Substitutions in a nanobody against an Actinomycetota transcriptional regulator

The target was a transcriptional regulator from Actinomycetota, possibly a single domain of it: MFDTDQYWVQAAPFRALVARFLDLTGLPWPLIARHAGVPPAVVHRLLYGRDGRAPGRIPSDCARRLLAVDETQLVRLARDRYR

The starting nanobody, numbered sequentially along its chain, was: QVQLVESGGGPVEAGGSLRLSCAASGRTSENGHMAWFRQAPGKEREFLSVLIKVLNETSIADSVKGRFTMSRDPAKITVYLQMNGLKPEDTAVYYCAASSRLTSRGVRKPSFYDDWGQGTQVTVSS

The predicted pose of the binder on its target:
Amino acid sequence: MFDTDQYWVQAAPFRALVARFLDLTGLPWPLIARHAGVPPAVVHRLLYGRDGRAPGRIPSDCARRLLAVDETQLVRLARDRYR
Amino acid sequence: QVQLVESGGGPVEAGGSLRLSCAASGRTSENGHMAWFRQAPGKEREFLSVLIKVLNETSIADSVKGRFTMSRDPAKITVYLQMNGLKPEDTAVYYCAASSRLTSRGVRKPSFYDDWGQGTQVTVSS
């Protein structure tokens, strides 16, 4: 049983953040998800929605992990992948 | 483009408590960060705490953990720094800072923040 530390936050800023990671690097979204430590389903839903509906909220843990992503490391990963 | 005004500083005896306030106005953002720093004479600005607004979460520097607590007014226009167990070495000018950047990478560095208050003096006597 989880307790009061589990909560949900607005998804829109995080959709924009993941889109920025994609634009910056050209990496496939599953690699972005793996690097951030976020379940692929969450990232997929952020980008593409489900049944044409974007999510309104995401889990706080996923949000925290996305905020902590180091863009320099992502750029390095992209350079290694596409060299 | 965000105006920050600190208040609540002043003289206090060792062991005492103070609560600092920072009122934000102008073009505020709920996607950014607000932080407390302090600067003693001749030293660089020291990170104390940050509020990550999109998460409504705070983080506090190890050096003051257990004594200082950051919080936000329910109306979300004022942030506070509660300081307990004050020591003479806490004497400094205390600053409120704000950034509209979403990333949490770098929030402990003064260069992360674009908007700063004028500061409020805290003087702890022995």

All structures and outcomes here were computed, and none was measured in an assay.

With T103M+R105N in the first round, the binder's predicted engagement with the target was severely impaired. In CDR3, Thr103 had hydrogen-bonded to the backbone of target Leu67, while Arg105 lay along target Ala68, Val69 and Asp70, forming a salt bridge with the aspartate. Methionine has no hydroxyl and asparagine no charge, so either change could have contributed. The variant could not be placed reliably, and the starting design remained the current lead.

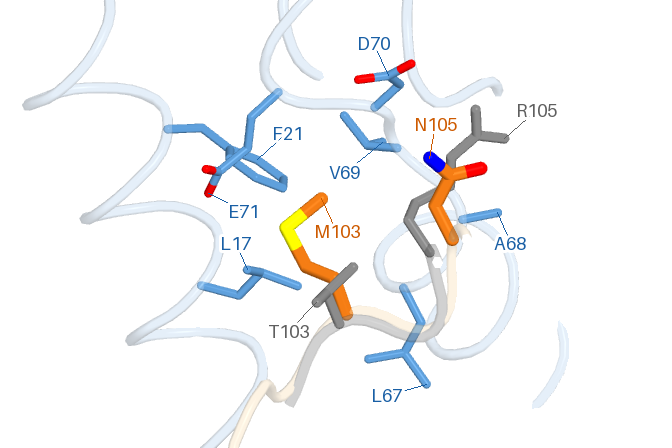
T103M+R105N near target Leu67, Ala68, Val69 and Asp70, with old side chains gray, new ones orange and target residues blue. The close-ups each come from a single predicted structure, whose polar contacts are dashed; the text follows the consensus of the predictions, so the two can differ.

The computed verdict on L55D+E57W was greatly reduced binding. In CDR2, Leu55 had rested against target Ala63, Arg64 and Leu67, its backbone hydrogen-bonded to target Tyr7. Glu57 had hydrogen-bonded to the same tyrosine and paired with Arg64. Adding a charge beside a hydrophobic patch while removing a salt bridge plausibly explained why no dependable pose emerged.

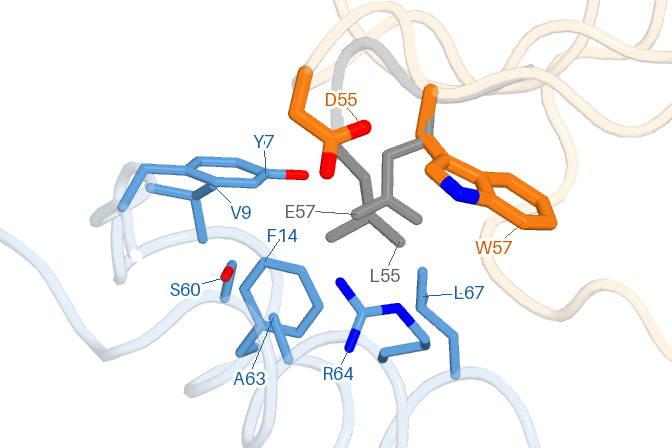
L55D+E57W overlaid on the earlier pose, near target Tyr7, Ala63, Arg64 and Leu67.

Under T58V+S104F, predicted binding was better, and this became the current lead. Ser104 in CDR3 had touched only target Leu67. Phe104 gave up the serine's side-chain hydrogen bond but kept the backbone-to-backbone one, and spread across Arg64, Leu67 and Ala68 on the target helix. That broader nonpolar contact was the likelier source of the gain, although CDR2 position 58, which made no lasting contact as either residue, could have helped indirectly.

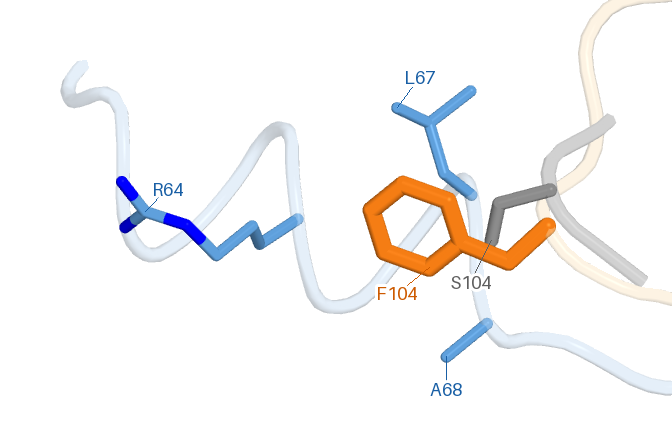
S104F beside target Arg64, Leu67 and Ala68.

When L55P+E57I was introduced, modelled binding weakened sharply, leaving the pose uncertain and the current lead in place. Proline lacks an amide hydrogen and restricts the backbone, which may have disturbed the bond from binder position 55 to target Tyr7. Isoleucine could reproduce neither Glu57's hydrogen bond to that tyrosine nor its salt bridge with target Arg64.

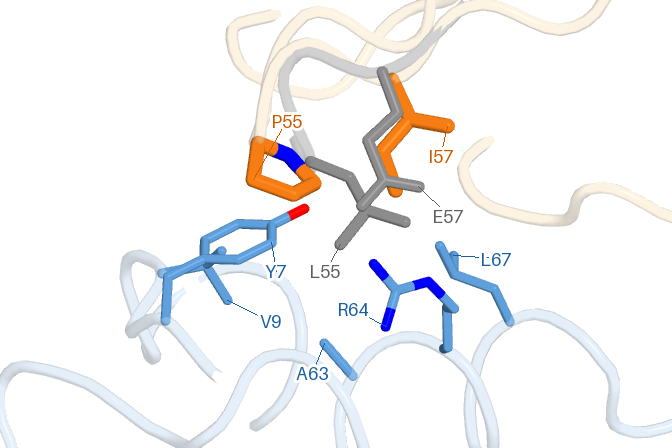
L55P+E57I overlaid on the earlier pose, near target Tyr7, Arg64 and Leu67.

Once the binder took on V54T+L102Q, its expected engagement was badly impaired. Val54 in CDR2 had touched target Pro13, Phe14 and Leu67, and threonine lost the leucine. Leu102 in CDR3 had nestled against target Pro13, Leu17 and Leu67; glutamine stayed against both leucines and hydrogen-bonded to the Pro13 backbone. Binder Thr103 traded its hydrogen bond for contacts with target Leu17, Phe21 and Leu67. The new bond apparently did not repay bringing polar groups onto so hydrophobic a surface.

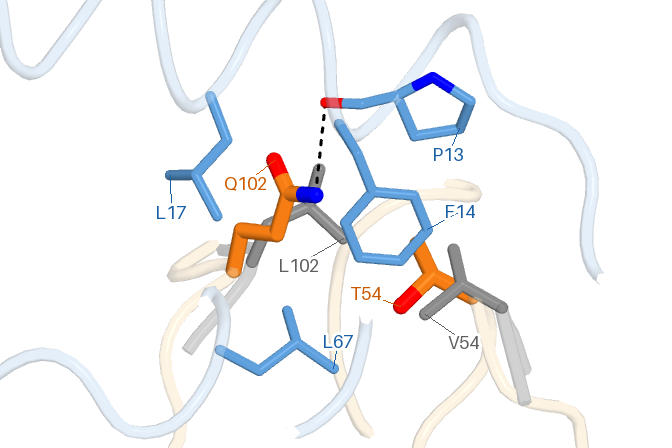
V54T+L102Q against target Pro13, Phe14, Leu17 and Leu67.

For N31R+I52G, the predicted verdict was much weaker binding, with no trustworthy pose. Asn31 in CDR1 had leaned on target Pro13, where a long, charged arginine may have fitted poorly. Ile52 had only grazed target Leu67, but glycine could have loosened CDR2 by removing the side chain's support.

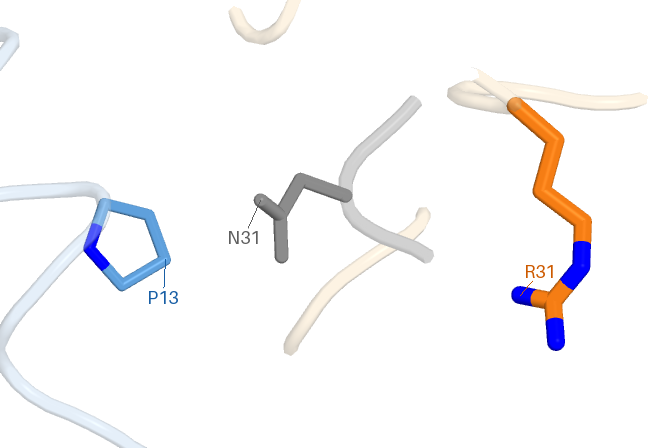
N31R overlaid on the earlier pose, beside target Pro13.

Under V54M+F104Y, computed binding was far worse. Met54 reached the same target residues as valine, and Tyr104 the same as phenylalanine, but the backbone hydrogen bond from 104 to target Leu67 disappeared. Binder Leu102 also lost target Pro13 and Leu67, while Leu55 gained target Ala63. The extra bulk may have nudged CDR3 out of its seat.

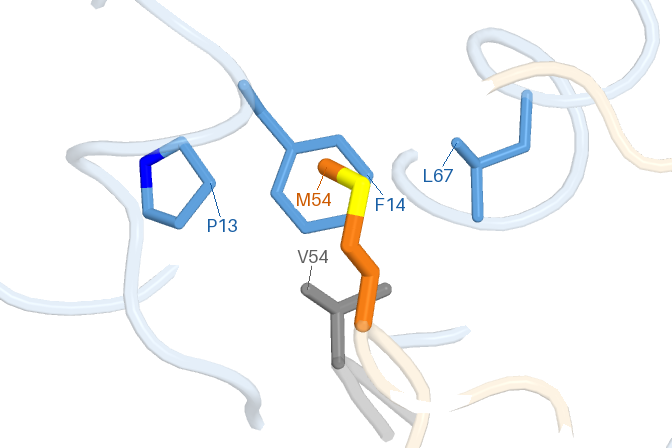
V54M against target Pro13, Phe14 and Leu67.

Introducing L102F+R105K weakened predicted binding drastically, and the complex could not be modelled with confidence. Both substitutions kept the general chemistry but changed the shape. Phenylalanine may have been too broad for the space among target Pro13, Leu17 and Leu67, and lysine lacks the guanidinium group with which arginine had engaged target Asp70.

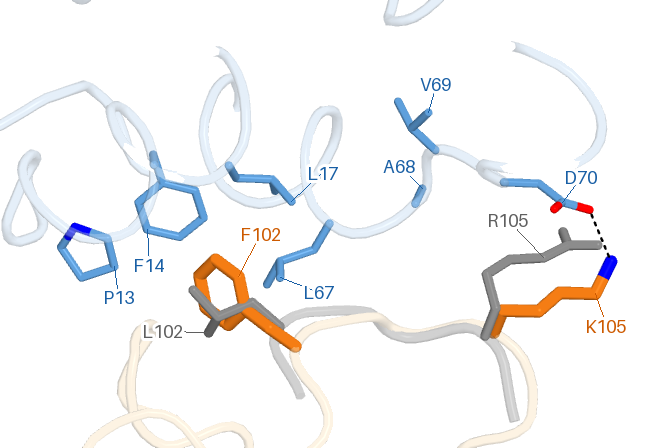
L102F+R105K near target Pro13, Leu17, Leu67 and Asp70.

With L55M+R105S, engagement was predicted to be impaired, though less severely than in the earlier setbacks. Met55 kept the backbone bond to target Tyr7 and the contact with Leu67, and added target Val9, Ser60 and Ala63. Ser105 still touched target Asp70 but could not form a salt bridge, and binder Thr103 again exchanged its hydrogen bond for nonpolar contacts. These losses may have outweighed methionine's wider reach, and the current lead stood.

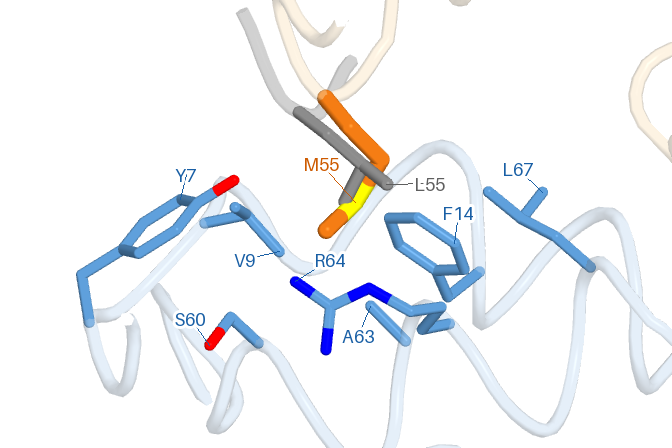
L55M among target Tyr7, Val9, Ser60, Ala63 and Leu67.

The modelled verdict on F104Y+R105G was sharply reduced binding. Tyr104 held its backbone bond to target Leu67 but lost Arg64, and Gly105 replaced the salt bridge to target Asp70 with a backbone bond to Ala68. The pose shifted: binder Thr103 gained target Leu17, Phe21 and Leu67, but Asn31 left target Pro13, and Val54 left both Pro13 and Phe14. Local changes in CDR3 thus seemed to reach the other loops.

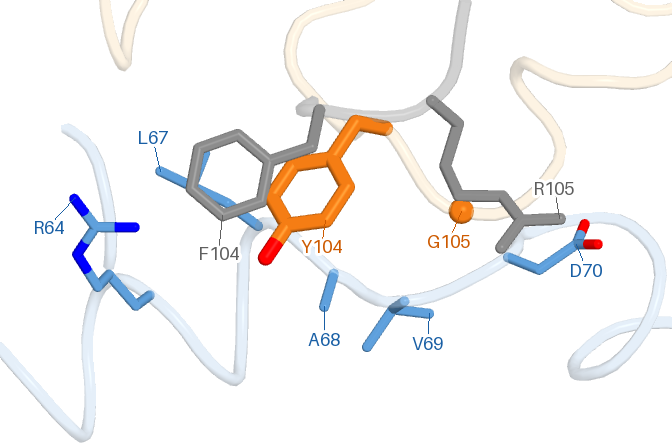
F104Y+R105G near target Arg64, Leu67, Ala68 and Asp70.

Under L102F+F104E, expected binding was much worse, and no convincing pose was found. Besides the possible crowding at binder position 102, glutamate removed the ring that had covered target Leu67 and Ala68. Any attraction to nearby target Arg64 was apparently insufficient to rescue the pair.

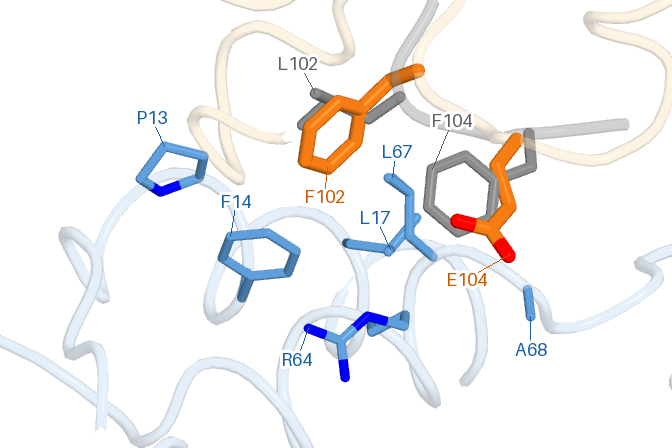
L102F+F104E near target Pro13, Leu17, Arg64, Leu67 and Ala68.

When E57Q+L102S went into the binder, predicted binding fell steeply and its placement became unreliable. Glutamine could in principle still hydrogen-bond to target Tyr7, but had no charge for Arg64. Serine was probably too small and polar to replace leucine against target Pro13, Leu17 and Leu67.

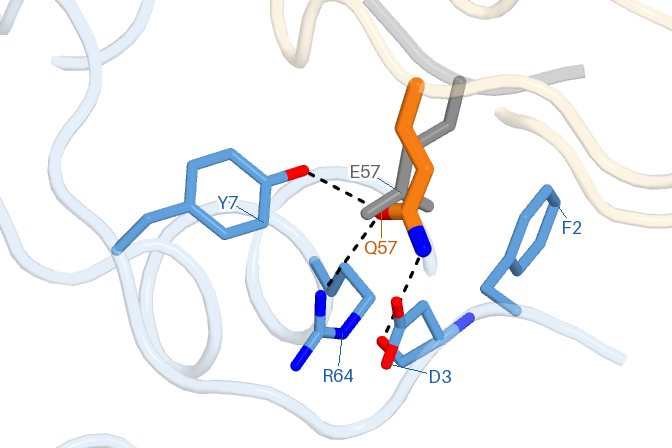
E57Q near target Tyr7 and Arg64.

With V54I+E57P, the binder's computed engagement was heavily impaired, again without a settled pose. Isoleucine added just one carbon against target Pro13, Phe14 and Leu67. Proline was the more drastic change, removing the carboxylate that had served target Tyr7 and Arg64 and constraining CDR2, so this round said little about isoleucine itself.

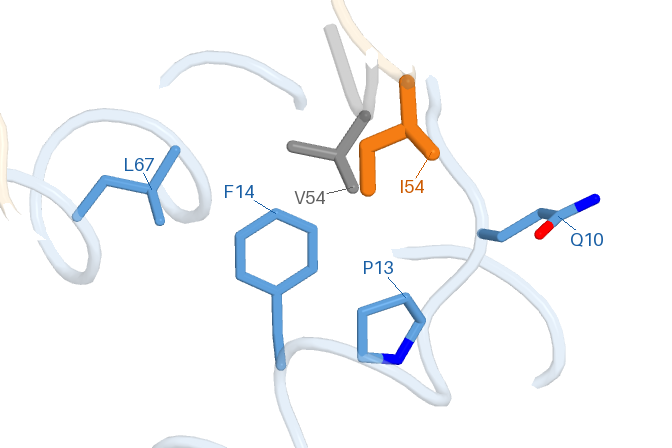
V54I beside target Pro13, Phe14 and Leu67.

The verdict on N31R+V54L was a large drop in predicted binding, with the pose unresolved. Both binder positions had touched target Pro13, and both side chains grew, so crowding there was a reasonable guess. Arg31 had appeared in an earlier losing pair, but never alone.

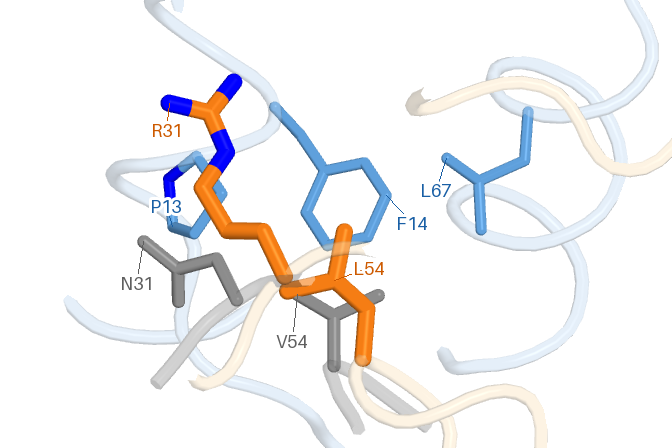
N31R+V54L near target Pro13, Phe14 and Leu67.

Under I52L+F104R, modelled binding was far poorer, and the binder found no well-defined position. Leucine was a mild change at a residue that only brushed target Leu67. Arginine was more suspect, since it replaced the ring on the target helix with a positive charge beside target Arg64.

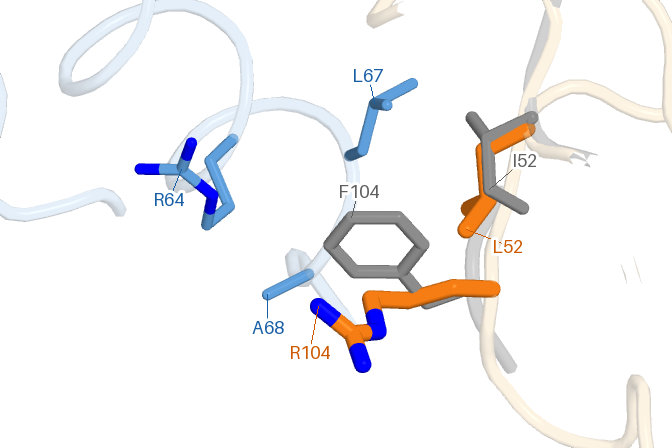
I52L+F104R near target Arg64, Leu67 and Ala68.

Introducing L55V+T103F greatly weakened expected binding and left no credible pose. The shorter, beta-branched valine may have reached target Leu67 less well than Leu55 had. Phenylalanine at binder position 103 added considerable bulk and removed the hydroxyl that had bonded to the backbone of that same target leucine.

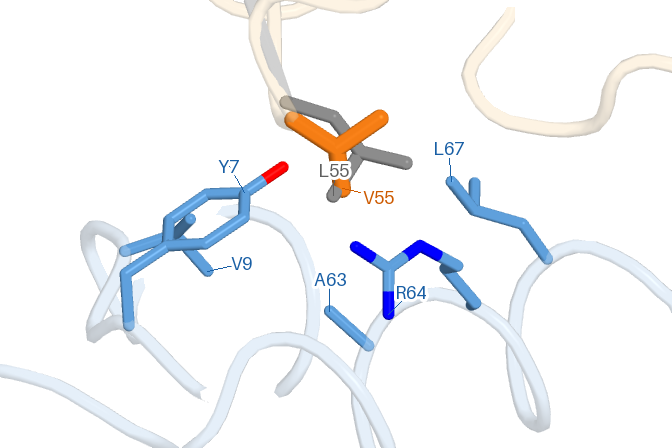
L55V near target Tyr7, Ala63, Arg64 and Leu67.

When the binder took on T28V+H33P, its predicted engagement was enhanced, and this became the current lead. Neither CDR1 position made persistent contact with the target before or after, so the contacts did not explain the gain. Proline might have steadied the loop carrying Asn31, but that was conjecture, and the two substitutions were never separated.

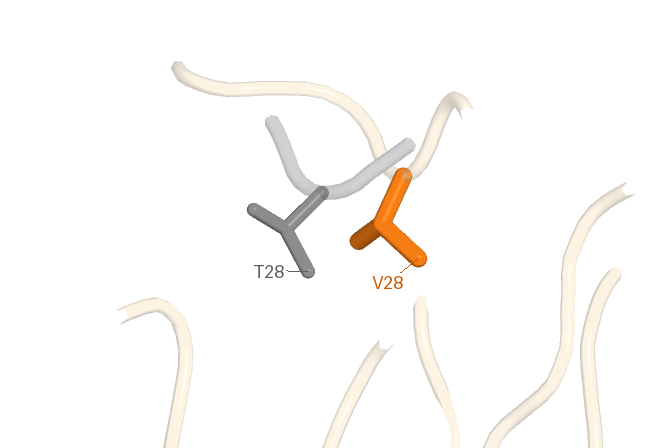
T28V, with no target residue close enough to be drawn.

The computed verdict on L102Q+F104Y was much reduced binding. Tyr104 preserved all of phenylalanine's contacts, including the backbone bond, and binder Leu55 gained target Ala63. Gln102, however, only skimmed target Pro13, Leu17 and Leu67. That pointed to lost hydrophobic packing at 102, although every pair containing Tyr104 had also lost.

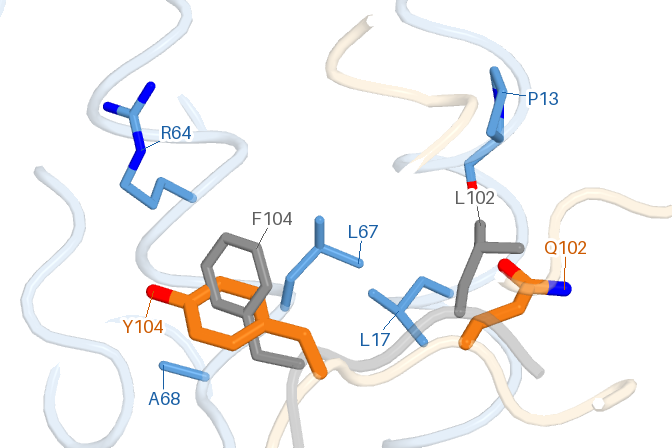
L102Q+F104Y against target Pro13, Leu17, Arg64, Leu67 and Ala68.

Under L102E+T103L, predicted binding was far worse, with no reliable placement. Glutamate brought a charge to the nonpolar patch around target Leu17, where shedding its water would probably be costly. Leucine at binder position 103 could not supply threonine's hydrogen bond to the target Leu67 backbone, so the current lead was kept.

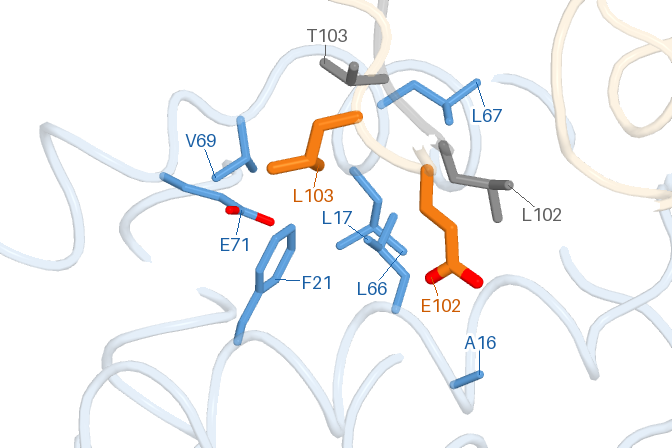
L102E+T103L overlaid on the earlier pose, near target Leu17, Phe21 and Leu67.

The best design overall carried T28V+H33P+T58V+S104F. It was predicted to bind far better than the start, with a confidently modelled interface, and its sequence was: QVQLVESGGGPVEAGGSLRLSCAASGRVSENGPMAWFRQAPGKEREFLSVLIKVLNEVSIADSVKGRFTMSRDPAKITVYLQMNGLKPEDTAVYYCAASSRLTFRGVRKPSFYDDWGQGTQVTVSS

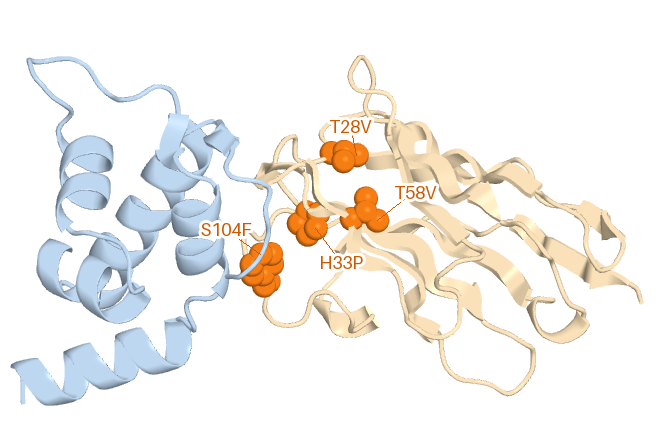
The final complex, with the target pale blue, the binder pale orange and the side chains that differ from the start as orange spheres.

The predictions favored a binder that surrounded target Leu67 and the neighbouring Pro13, Phe14 and Leu17 with well-fitted hydrophobic side chains: valine at 54, leucine at 55 and 102, and phenylalanine at 104, with the modest Asn31 against Pro13. Polar anchors framed that patch. Binder Glu57 engaged target Tyr7 and Arg64, Arg105 paired with target Asp70, and the Thr103 hydroxyl bonded to the Leu67 backbone. Main-chain hydrogen bonds from binder positions 55 and 104 reached target Tyr7 and Leu67, respectively.

The predictions argued against polar or charged residues at the binder's hydrophobic positions, extra bulk at 31, 54, 102 or 103, proline at 55 or 57, and the loss of either salt bridge. Because substitutions always came in pairs, these were patterns rather than verdicts on single residues. The favored changes left the side-chain anchors at 57, 103 and 105 intact, widened nonpolar contact with the target helix, and altered loop residues outside the contact surface.